# Mutating an antibody Fv against Elongin-B: what each change does at the interface

The target is Elongin-B: NTSQDVFLMIRRHKTTIFTDAKESSTVYELKRIVEGILKRPPEEQRLYKDDQLLEDTKTLGDCGFTSQTARPQAPATVGLALRTA

The starting binder is an antibody Fv with heavy and light variable domains: VH: EVQLVQSGAEVKKPGESLNISCKASGYTFTDYFIAWVRQLPGKGLEWMGIIYPEDSDTRYSPSFQGQVTISADKSISTAYLQWRSLKASDSAVYYCARTEGPFEAFDLWGRGTLVTVSS VL: QSVLTQPPSVSGAPGQRVTISCAGSSSSTGRFLGMYWYQQLPGTAPKLLIYGYAFRASGVPDRFSGSKSGTSASLAITGLQAEDEADYYCQSLLDSEDAYIVFGTGTKVTVL

A model of the two together, with the target as the first chain:
């Protein structure tokens, strides 16, 4: 509602997805963005902050992404791993 | 060095088919996506669609779905834009452009292919 | 359908600052992700200026800067020079059922 934007780089190998989302958005919602781009469903995705696996029900703010540290000039990095089918 | 070389200008009549090409050199073709962008005379840029040559995964803008075919031949590092039946309204400059991820920045552009469709 | 709207033209004298806005339409059914900017000099192919949100492409002077807040973004050109006279396009990714790229409507920059 009054939630601030966080700016992210979702990275896998050489691929980077630049996205912004609300601090109040969940990790699952971020996986849905990735699904639209890479056509891989959330259950095949793992997202990481500094090697820490992020839980689907946590908000981005709960995971430590804040509007102060995840800015357009310095987006925060989210690691992405995909499960092989 | 690193470049996209597009086929030459075309002068066609309505109803004719056309296949224009975009040949990559100086980089690994299958590591990147190739998009096609239309620019009508005096108008802006319109994204037409994109292909990943490695597996031929192709996506089209809703505006161009069914209007053109995008393809690639990875053995000769070349992407194509094809029409089955040209219209006068297809007269434009067509650019190919490269991007590292499926929807990242276009960091390398061809010089464009001018297509003129007239009676 | 989904449109990134830019002013048709902006102008400034040499040395001045100009700003080009880029705003997503409220009728979009998805979200615009990332923000990229291109310069197109007369008779040439577009050239990447800004990627991500605010990163400059290699060789682009620091007088070009990008920013984004919400669904609105801008490109600023400070120290305007005659060579900056060109068309400028924003570009974003529309995150809908099937993601696709949208270019802005374009802005002609005139140097007075």
């Amino acid at each position: 509602n009054t939630s601030q934007d966080v700016f992210l780089m979702i990275r896998r190998h050489k691929t980077t997805i630049f996205t912004d989302a609300k601090e109040s958005s969940t990790v699952y919602e971020l996986k849905r963005i990735v699904e639209g781009i890479l056509k891989r469903p959330p259950e095949e995705q793992r997202l990481y902050k500094d090697d820490q696996l992020l839980e689907d029900t946590k908000t981005l703010g709960d995971c430590g992404f804040t509007s102060q540290t995840a800015r357009p000039q310095a987006p925060a990095t989210v690691g992405l791993a995909l499960r092989t089918a | 060095e690193v470049q996209l070389v597009q086929s030459g200008a075309e002068v066609k009549k309505p109803g004719e088919s056309l296949n224009i090409s975009c040949k990559a050199s100086g980089y690994t073709f299958t590591d990147y996506f190739i998009a096609w962008v239309r620019q009508l005379p005096g108008k802006g840029l319109e994204w037409m669609g994109i292909i990943y040559p490695e597996d031929s995964d192709t996506r089209y803008s809703p505006s161009f779905q069914g209007q053109v075919t995008i393809s690639a031949d990875k053995s000769i590092s070349t992407a194509y834009l094809q029409w089955r039946s040209l219209k006068a309204s297809d007269s434009a400059v067509y650019y190919c452009a490269r991007t590292e991820g499926p929807f990242e920045a276009f960091d390398l552009w061809g010089r464009g292919t001018l297509v003129t469709v007239s009676s | 359908q989904s449109v990134l709207t830019q002013p048709p033209s902006v102008s400034g004298a040499p040395g001045q600052r100009v700003t080009i806005s880029c705003a997503g339409s409220s009728s979009s059914t998805g979200r615009f992700l990332g923000m990229y900017w291109y310069q197109q000099l007369p008779g040439t192919a577009p050239k990447l200026l800004i990627y991500g949100y605010a990163f400059r492409a290699s060789g682009v002077p620091d007088r070009f800067s990008g920013s984004k807040s919400g669904t609105s973004a801008s490109l600023a050109i400070t120290g305007l020079q005659a060579e900056d006279e060109a068309d400028y396009y924003c570009q974003s990714l529309l995150d809908s059922e099937d993601a696709y790229i949208v270019f802005g409507t374009g802005t002609k920059v005139t140097v007075l």

The site has a strand region, where target Thr15, Thr16, Phe18, Thr19 and Asp20 lie, with Phe7 and Arg11 nearby. Beside it is a helix presenting target Ile33, Gly36, Ile37 and Leu38. Target loops add Lys14, Lys39, Pro72, Gln73 and Pro75.

In the starting model, light CDR-L2 covers the area around target Phe18, while CDR-H3 and CDR-L3 meet at target Ile37. Numbering is sequential along each chain and follows no antibody scheme. All structures here, and all gains, losses and ties in binding, are computed rather than measured. Each mutant is made from the best design so far, which I call the working design, and is compared with it.

## 1. Light Glu97Asp

With light Glu97Asp, the predicted affinity stays about where it was. This CDR-L3 glutamate only grazes target Lys39, and the shorter aspartate keeps the charge but has no lasting contact.

Elsewhere, heavy Arg59 loses its hydrogen bond to the target Gly36 backbone and light Arg31 loses its salt bridge to target Asp20, at no evident cost. The mutation is not kept.

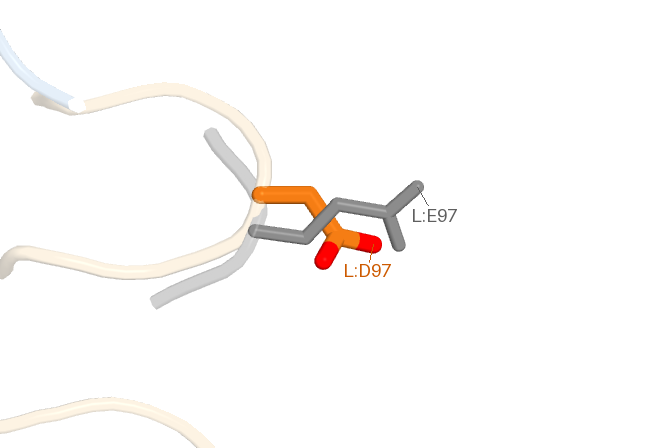
Light Glu97Asp, with the old side chain gray and the new one orange; target residues, blue in close-ups, are too distant to be drawn here. Only one of the repeated predictions is pictured each time, with dashes for its possible hydrogen bonds; the text follows the consensus of the predictions, so the two can differ.

## 2. Light Phe55Leu

Versus the working design, the light Phe55Leu mutant is predicted to be the stronger binder. In CDR-L2, the phenylalanine rests against target Met9, Phe18 and Pro75. Leucine keeps Phe18 and Pro75 and trades Met9 for Gln73.

Packing also spreads along the helix: heavy Phe103 reaches target Leu38, and light Arg31 and Leu33 reach target Ile33. Heavy Arg59 gives up its hydrogen bonds to the target backbone but escapes the like charge of target Lys39. A smaller hydrophobic side chain may let the whole Fv settle more comfortably. Light Leu55 is carried forward.

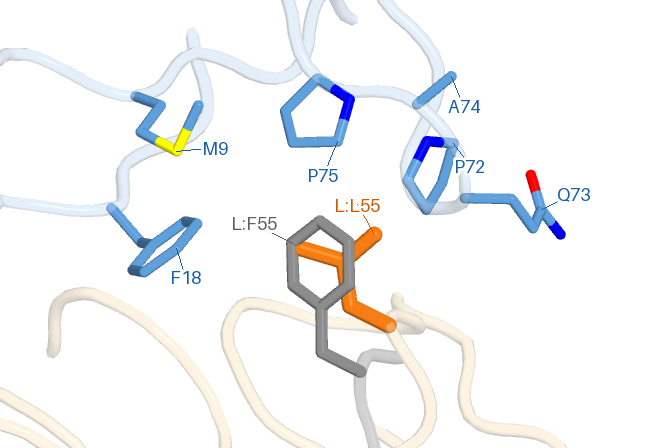
Light Phe55Leu among target Met9, Phe18, Gln73 and Pro75.

## 3. Light Tyr53Thr

Light Tyr53Thr is expected to make the Fv less potent at binding the target. This CDR-L2 tyrosine lies across target Phe7, Phe18 and Thr19 and hydrogen-bonds to the backbone of Asp20. Threonine touches only target Phe7 and Pro72. It still has a hydroxyl, but it is probably too short to span the strand as the ring does. The tyrosine stays.

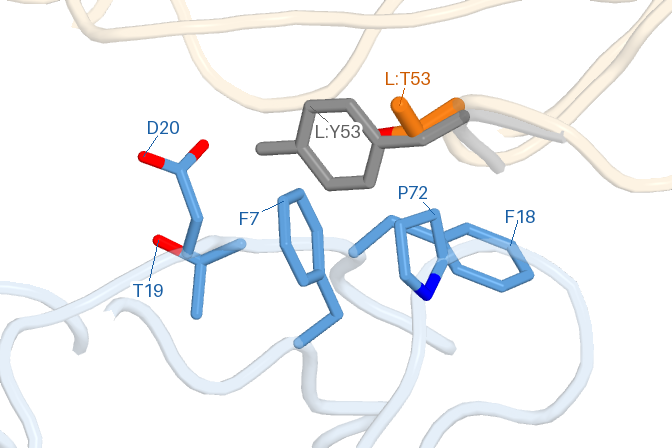
Light Tyr53Thr with target Phe7, Phe18, Thr19, Asp20 and Pro72.

## 4. Light Asp95Leu

The computed effect of light Asp95Leu is favorable for binding. The CDR-L3 aspartate sits against target Gly36 and Ile37 and forms a salt bridge with Lys39. Leucine gives up that bridge and lies against target Ile33 and Gly36. This face of the helix is largely nonpolar, so covering it with a hydrophobic side chain may be worth more than the ion pair.

Heavy Arg59 and light Arg31 also gain hydrogen bonds to the target backbone, while heavy Phe103 and light Leu33 lose some helix contact. Light Leu95 joins the working design.

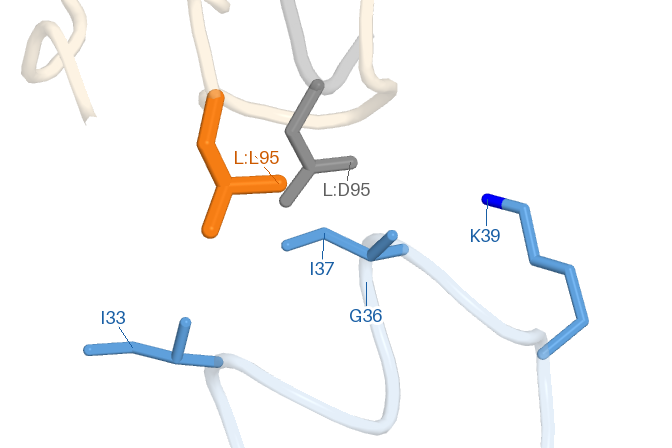
Light Asp95Leu beside target Ile33, Gly36, Ile37 and Lys39.

## 5. Heavy Thr99Ser

With heavy Thr99Ser, the modelled affinity is essentially unchanged. Neither residue at this CDR-H3 position holds a contact with the target, so removing a methyl group plausibly matters little. Heavy Arg59 stops leaning on target Lys39, without apparent consequence. The working design keeps threonine.

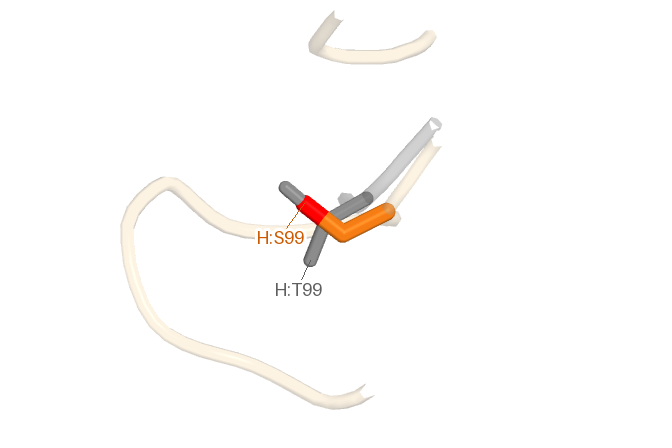
Heavy Thr99Ser, with no target residue near enough to draw.

## 6. Heavy Tyr52Asp, heavy Glu104Gly and light Tyr100Gln

The mutant combining heavy Tyr52Asp, heavy Glu104Gly and light Tyr100Gln is predicted to bind more strongly than the working design. In CDR-H2, heavy Tyr52 has no stable target contact, whereas aspartate forms a salt bridge with target Lys14. In CDR-H3, heavy Glu104 touches target Thr15 and Thr16 and hydrogen-bonds to the Thr16 backbone, and glycine surrenders nearly all of that. Light position 100, in CDR-L3, does not engage the target in either form.

Around them, the heavy Thr30 backbone and heavy Phe33 pick up target Lys14, and heavy Glu100 pairs with target Arg11. A better match to this basic patch is a reasonable explanation, though no single mutation can take the credit. All three are carried forward.

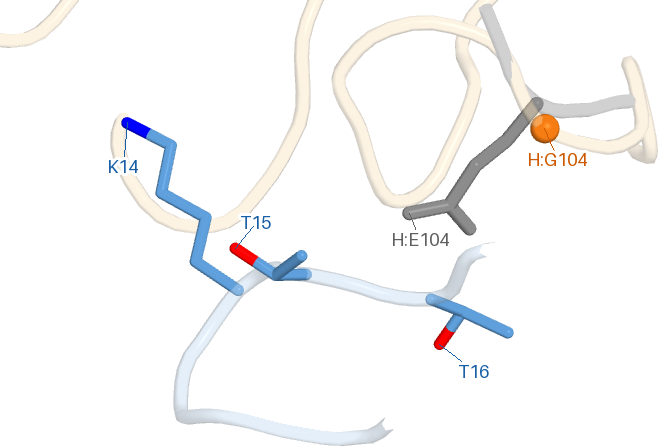
Heavy Glu104Gly next to target Lys14, Thr15 and Thr16.

## 7. Heavy Arg59Gly, light Leu33Val and light Tyr36Lys

Together, heavy Arg59Gly, light Leu33Val and light Tyr36Lys are expected to make the Fv a far less potent binder. Glycine removes the CDR-H2 arginine's hydrogen bond to the target Ile37 backbone. In CDR-L1, light Tyr36 rests on target Phe18, but lysine pairs with target Asp51 instead. Light position 33 goes from skimming the strand and helix to skimming target Asp50.

The whole pose shifts, and heavy Gly101 and Pro102 lose their hold on target Thr16, Ile37 and Leu38. The new salt bridge apparently cannot repay those losses, whichever mutation drives them. None is kept.

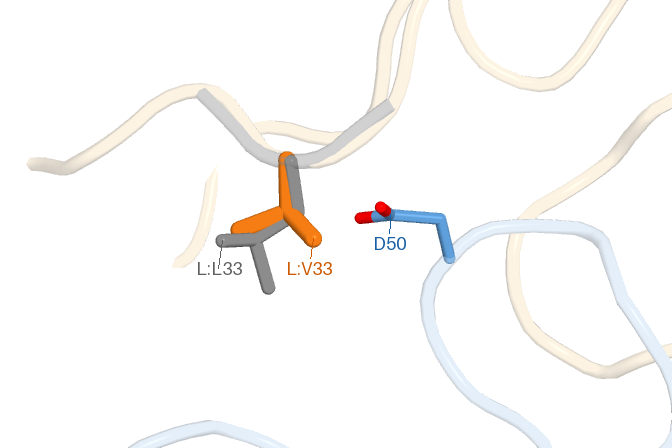
Light Leu33Val near target Asp50, with the old binder laid onto the new pose.

## 8. Heavy Arg59Ala, light Ala54Leu and light Leu95Tyr

For heavy Arg59Ala with light Ala54Leu and Leu95Tyr, the predicted effect on binding is unfavorable. Locally, the larger residues add contact. Light Leu54 keeps target Pro72 and Gln73 and gains a backbone hydrogen bond with Pro72. Light Tyr95 keeps target Ile33 and Gly36, adds Ile37 and bonds to the Arg32 backbone.

However, heavy Ala59 loses the bond to target Ile37, and hydrogen bonds disappear from heavy Glu100 to target Thr16, heavy Gly101 to target Lys14 and light Gly34 to target Phe18. These losses may outweigh the gains, but the mutations cannot be judged separately. The working design stands.

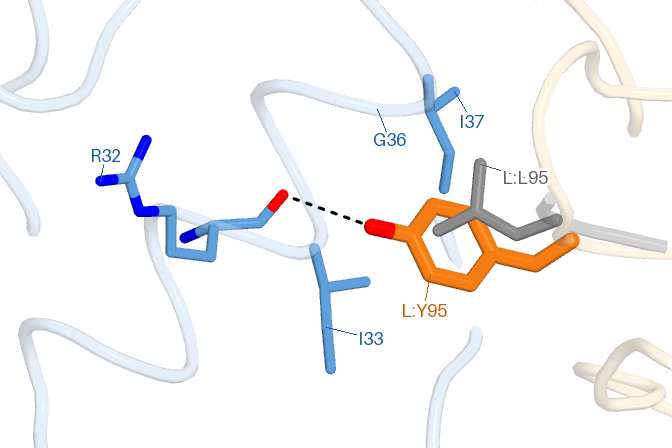
Light Leu95Tyr with target Arg32, Ile33, Gly36 and Ile37.

## 9. Heavy Gly104Glu, light Phe32Tyr and light Leu95Asp

With heavy Gly104Glu, light Phe32Tyr and light Leu95Asp, the computed affinity falls. Two of these restore starting residues. Heavy Glu104 again hydrogen-bonds to target Thr16, and light Asp95 exchanges target Ile33 for Ile37. In CDR-L1, light position 32 loses a marginal contact with target Asp20.

The result agrees with the preference for leucine in mutant 4. It may also reflect the basic patch, since heavy Glu100 loses its bridge to target Arg11 and heavy Phe33 leaves target Lys14. The set is dropped.

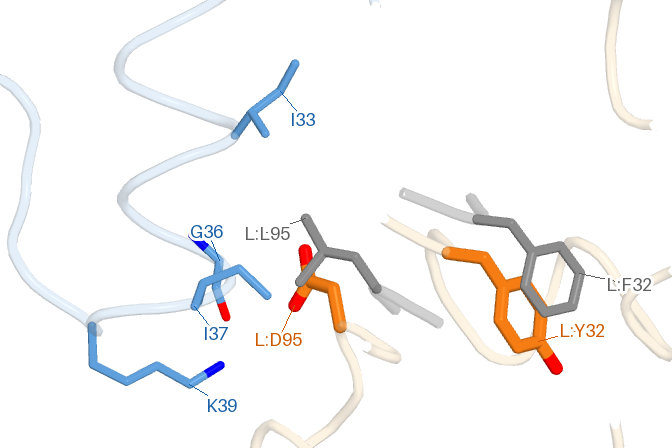
Light Leu95Asp and Phe32Tyr, shown with target Ile33, Gly36, Ile37 and Lys39.

## 10. Heavy Glu100Arg

Against the working design, heavy Glu100Arg is predicted to give a much weaker binder. This CDR-H3 glutamate forms a salt bridge with target Arg11, lies along Lys14 and hydrogen-bonds to Thr16. Arginine does none of that and puts a positive charge near target Arg11, while heavy Pro102 slips off target Ile37. Turning attraction into repulsion likely explains the size of the drop. The glutamate stays.

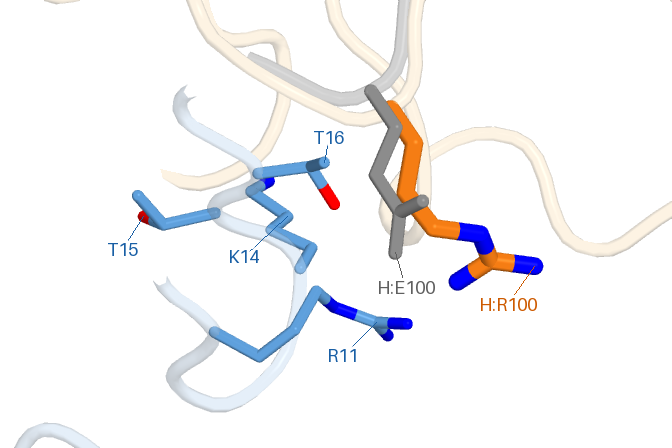
Heavy Glu100Arg among target Arg11, Lys14, Thr15 and Thr16.

## 11. Light Gly52Val

In the model, light Gly52Val leaves the Fv far less potent at binding. The CDR-L2 glycine hardly meets target Phe18, while valine presses on both Phe18 and Pro75.

The neighbours pay for it. Light Tyr53 loses its packing with target Phe18, light Gly34 loses its backbone hydrogen bond to the same residue, and heavy Glu100 comes away from target Lys14. The branched side chain seems to act as a wedge where glycine allows a close approach. It is not adopted.

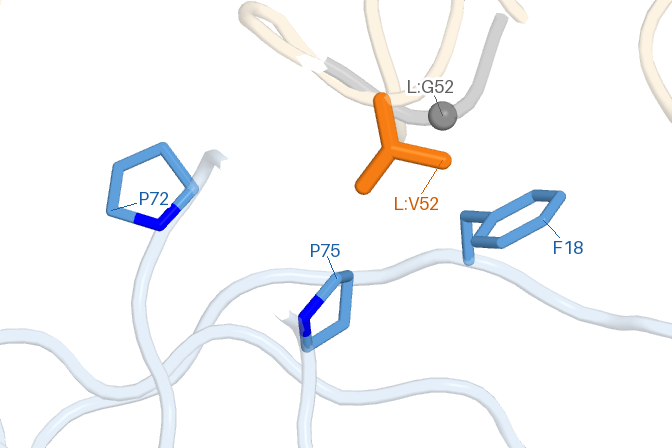
Light Gly52Val beside target Phe18, Pro72 and Pro75.

## 12. Light Ala54Met

The modelled effect of light Ala54Met is neutral for binding. Alanine and methionine both touch target Pro72 and Gln73, and the longer side chain finds no new partner. This CDR-L2 position appears to have room for bulk without rewarding it. Alanine is retained.

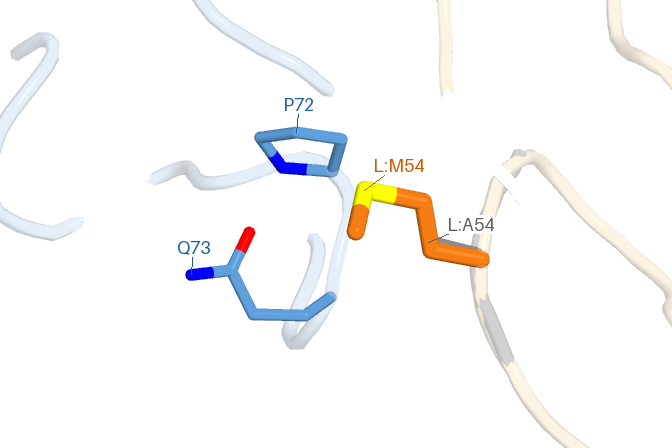
Light Ala54Met with target Pro72 and Gln73.

## 13. Heavy Glu54Trp, light Phe32Tyr and light Tyr53Asn

With heavy Glu54Trp, light Phe32Tyr and light Tyr53Asn, the predicted affinity drops. Heavy position 54, in CDR-H2, only brushes target Lys14 before and after, as light position 32 does target Asp20.

The main change in contacts is at light 53. Tyrosine spans target Phe7, Phe18, Thr19, Asp20 and Pro72, bonding to the backbone and side chain of Asp20, whereas asparagine scarcely reaches Phe7. Given mutant 3, that is a plausible cause, although it is not isolated here. Nothing is carried forward.

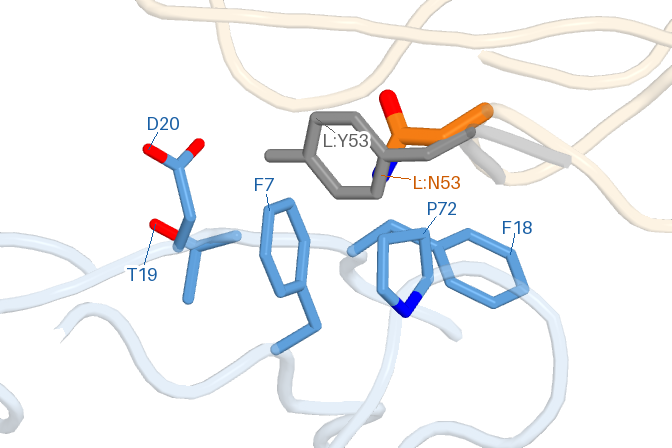
Light Tyr53Asn with target Phe7, Phe18, Thr19, Asp20 and Pro72.

## 14. Heavy Thr30Pro, light Tyr36Asn and light Ala54Val

The mutant with heavy Thr30Pro, light Tyr36Asn and light Ala54Val is expected to be a weaker binder than the working design. Heavy Pro30, in CDR-H1, preserves the backbone hydrogen bond to target Lys14, and light Val54 still touches target Pro72 and Gln73.

Light Asn36, however, loses the tyrosine's contact with target Phe18. Heavy Glu100 and Gly101 also lose their bonds to target Thr16, and light Tyr53 leaves target Pro72. The missing ring may contribute, but the other mutations could too. All three are discarded.

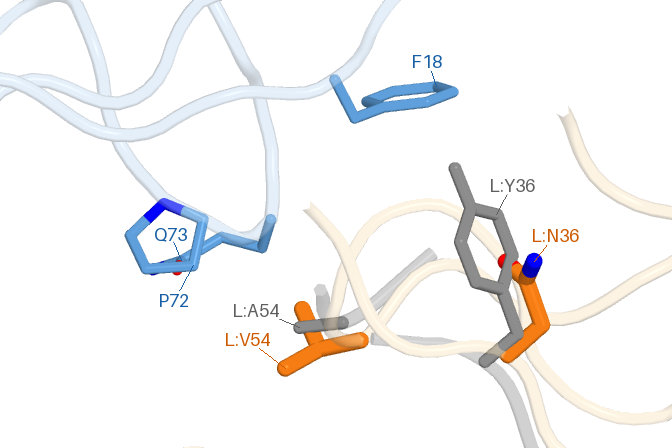
Light Ala54Val and Tyr36Asn, shown with target Phe18, Pro72 and Gln73.

## 15. Light Gly52Ser

Light Gly52Ser is predicted to lower the Fv's binding potency. Serine makes fuller contact with target Phe18 than glycine does, and light Lys68 gains target Phe7. But light Tyr53 loses its packing with target Phe18 and Thr19 and its bond to the Asp20 backbone. The penalty is milder than with valine, as one would expect if crowding is the problem. Glycine remains.

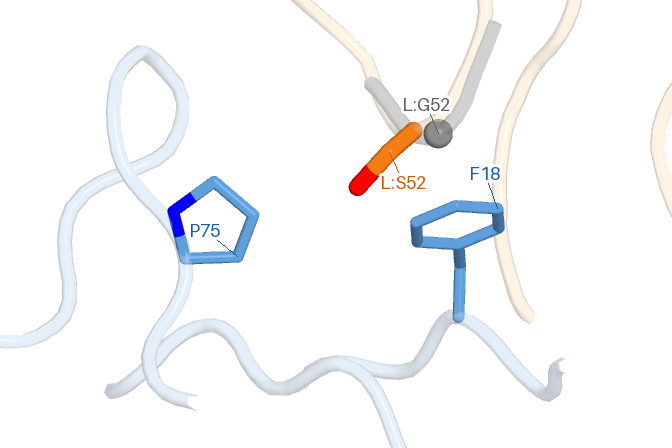
Light Gly52Ser next to target Phe18 and Pro75.

## 16. Heavy Glu54Arg, heavy Arg59Asn and light Tyr53Asn

For heavy Glu54Arg, heavy Arg59Asn and light Tyr53Asn together, the computed effect is strongly unfavorable for binding. Light Asn53 again forfeits nearly all the tyrosine's contacts, and heavy Asn59 loses the bond to the target Ile37 backbone.

Heavy Arg54 loses the glutamate's faint contact with target Lys14, and heavy Thr30, Phe33 and Asp52 let go of that lysine too, perhaps because the added positive charge repels it. Damage to several parts of the site at once may explain the large drop. The working design is unchanged.

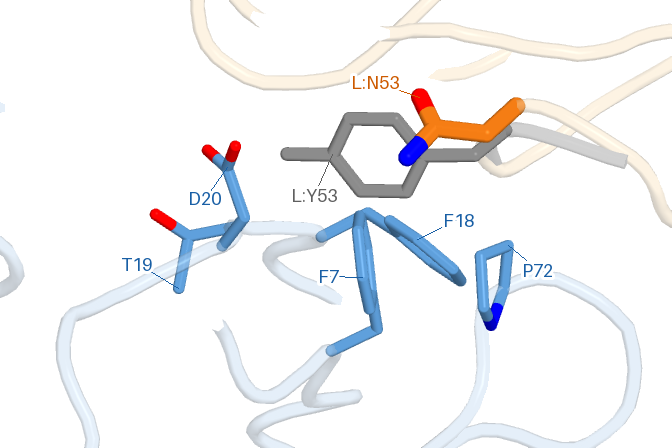
Light Tyr53Asn amid target Phe7, Phe18, Thr19, Asp20 and Pro72.

## The resulting design and what Elongin-B wants

The best design overall is mutant 6, which carries heavy Tyr52Asp and Glu104Gly with light Phe55Leu, Asp95Leu and Tyr100Gln. It is predicted to bind far better than the start, and its interface is modelled with confidence.

Its sequence is: VH: EVQLVQSGAEVKKPGESLNISCKASGYTFTDYFIAWVRQLPGKGLEWMGIIDPEDSDTRYSPSFQGQVTISADKSISTAYLQWRSLKASDSAVYYCARTEGPFGAFDLWGRGTLVTVSS VL: QSVLTQPPSVSGAPGQRVTISCAGSSSSTGRFLGMYWYQQLPGTAPKLLIYGYALRASGVPDRFSGSKSGTSASLAITGLQAEDEADYYCQSLLLSEDAQIVFGTGTKVTVL

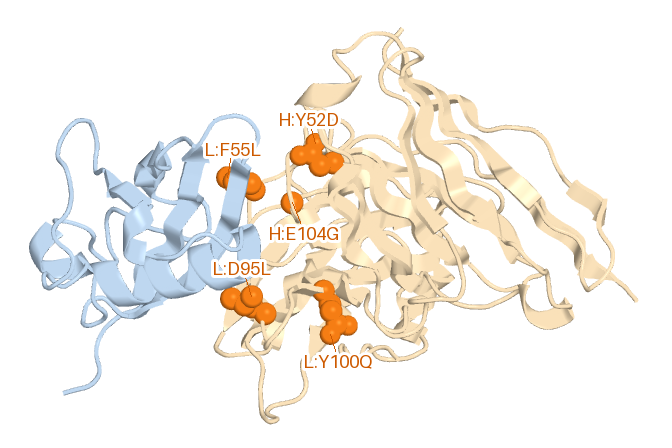
The whole final complex, with the target pale blue, the binder pale orange and the side chains that differ from the start as orange spheres.

Around target Phe18 and Asp20, the predictions favor a close fit: tyrosine at light 53 for reach and hydrogen bonding, glycine at light 52 to leave room, and leucine over phenylalanine at light 55. Light Tyr36 and Tyr51 add aromatic contact, though neither is tested alone.

At target Arg11 and Lys14, they favor acidic partners. The evidence is clearest for heavy Glu100, while heavy Asp52 and Gly104 are supported only as part of a combination. On the helix, they favor leucine over aspartate at light 95, alongside the nonpolar heavy Pro102, heavy Phe103 and light Leu93. Heavy Arg59 is prudent to keep, since every mutant replacing it fares worse, although always in company with other changes.

The things to avoid are a positive charge at heavy 100, a short side chain at light 53 and added bulk at light 52. The substitutions tried alone at light 97, light 54 and heavy 99 make little predicted difference. Judge any new contact by what happens to its neighbours, especially the hydrogen bonds to the target backbone from Lys14 to Asp20.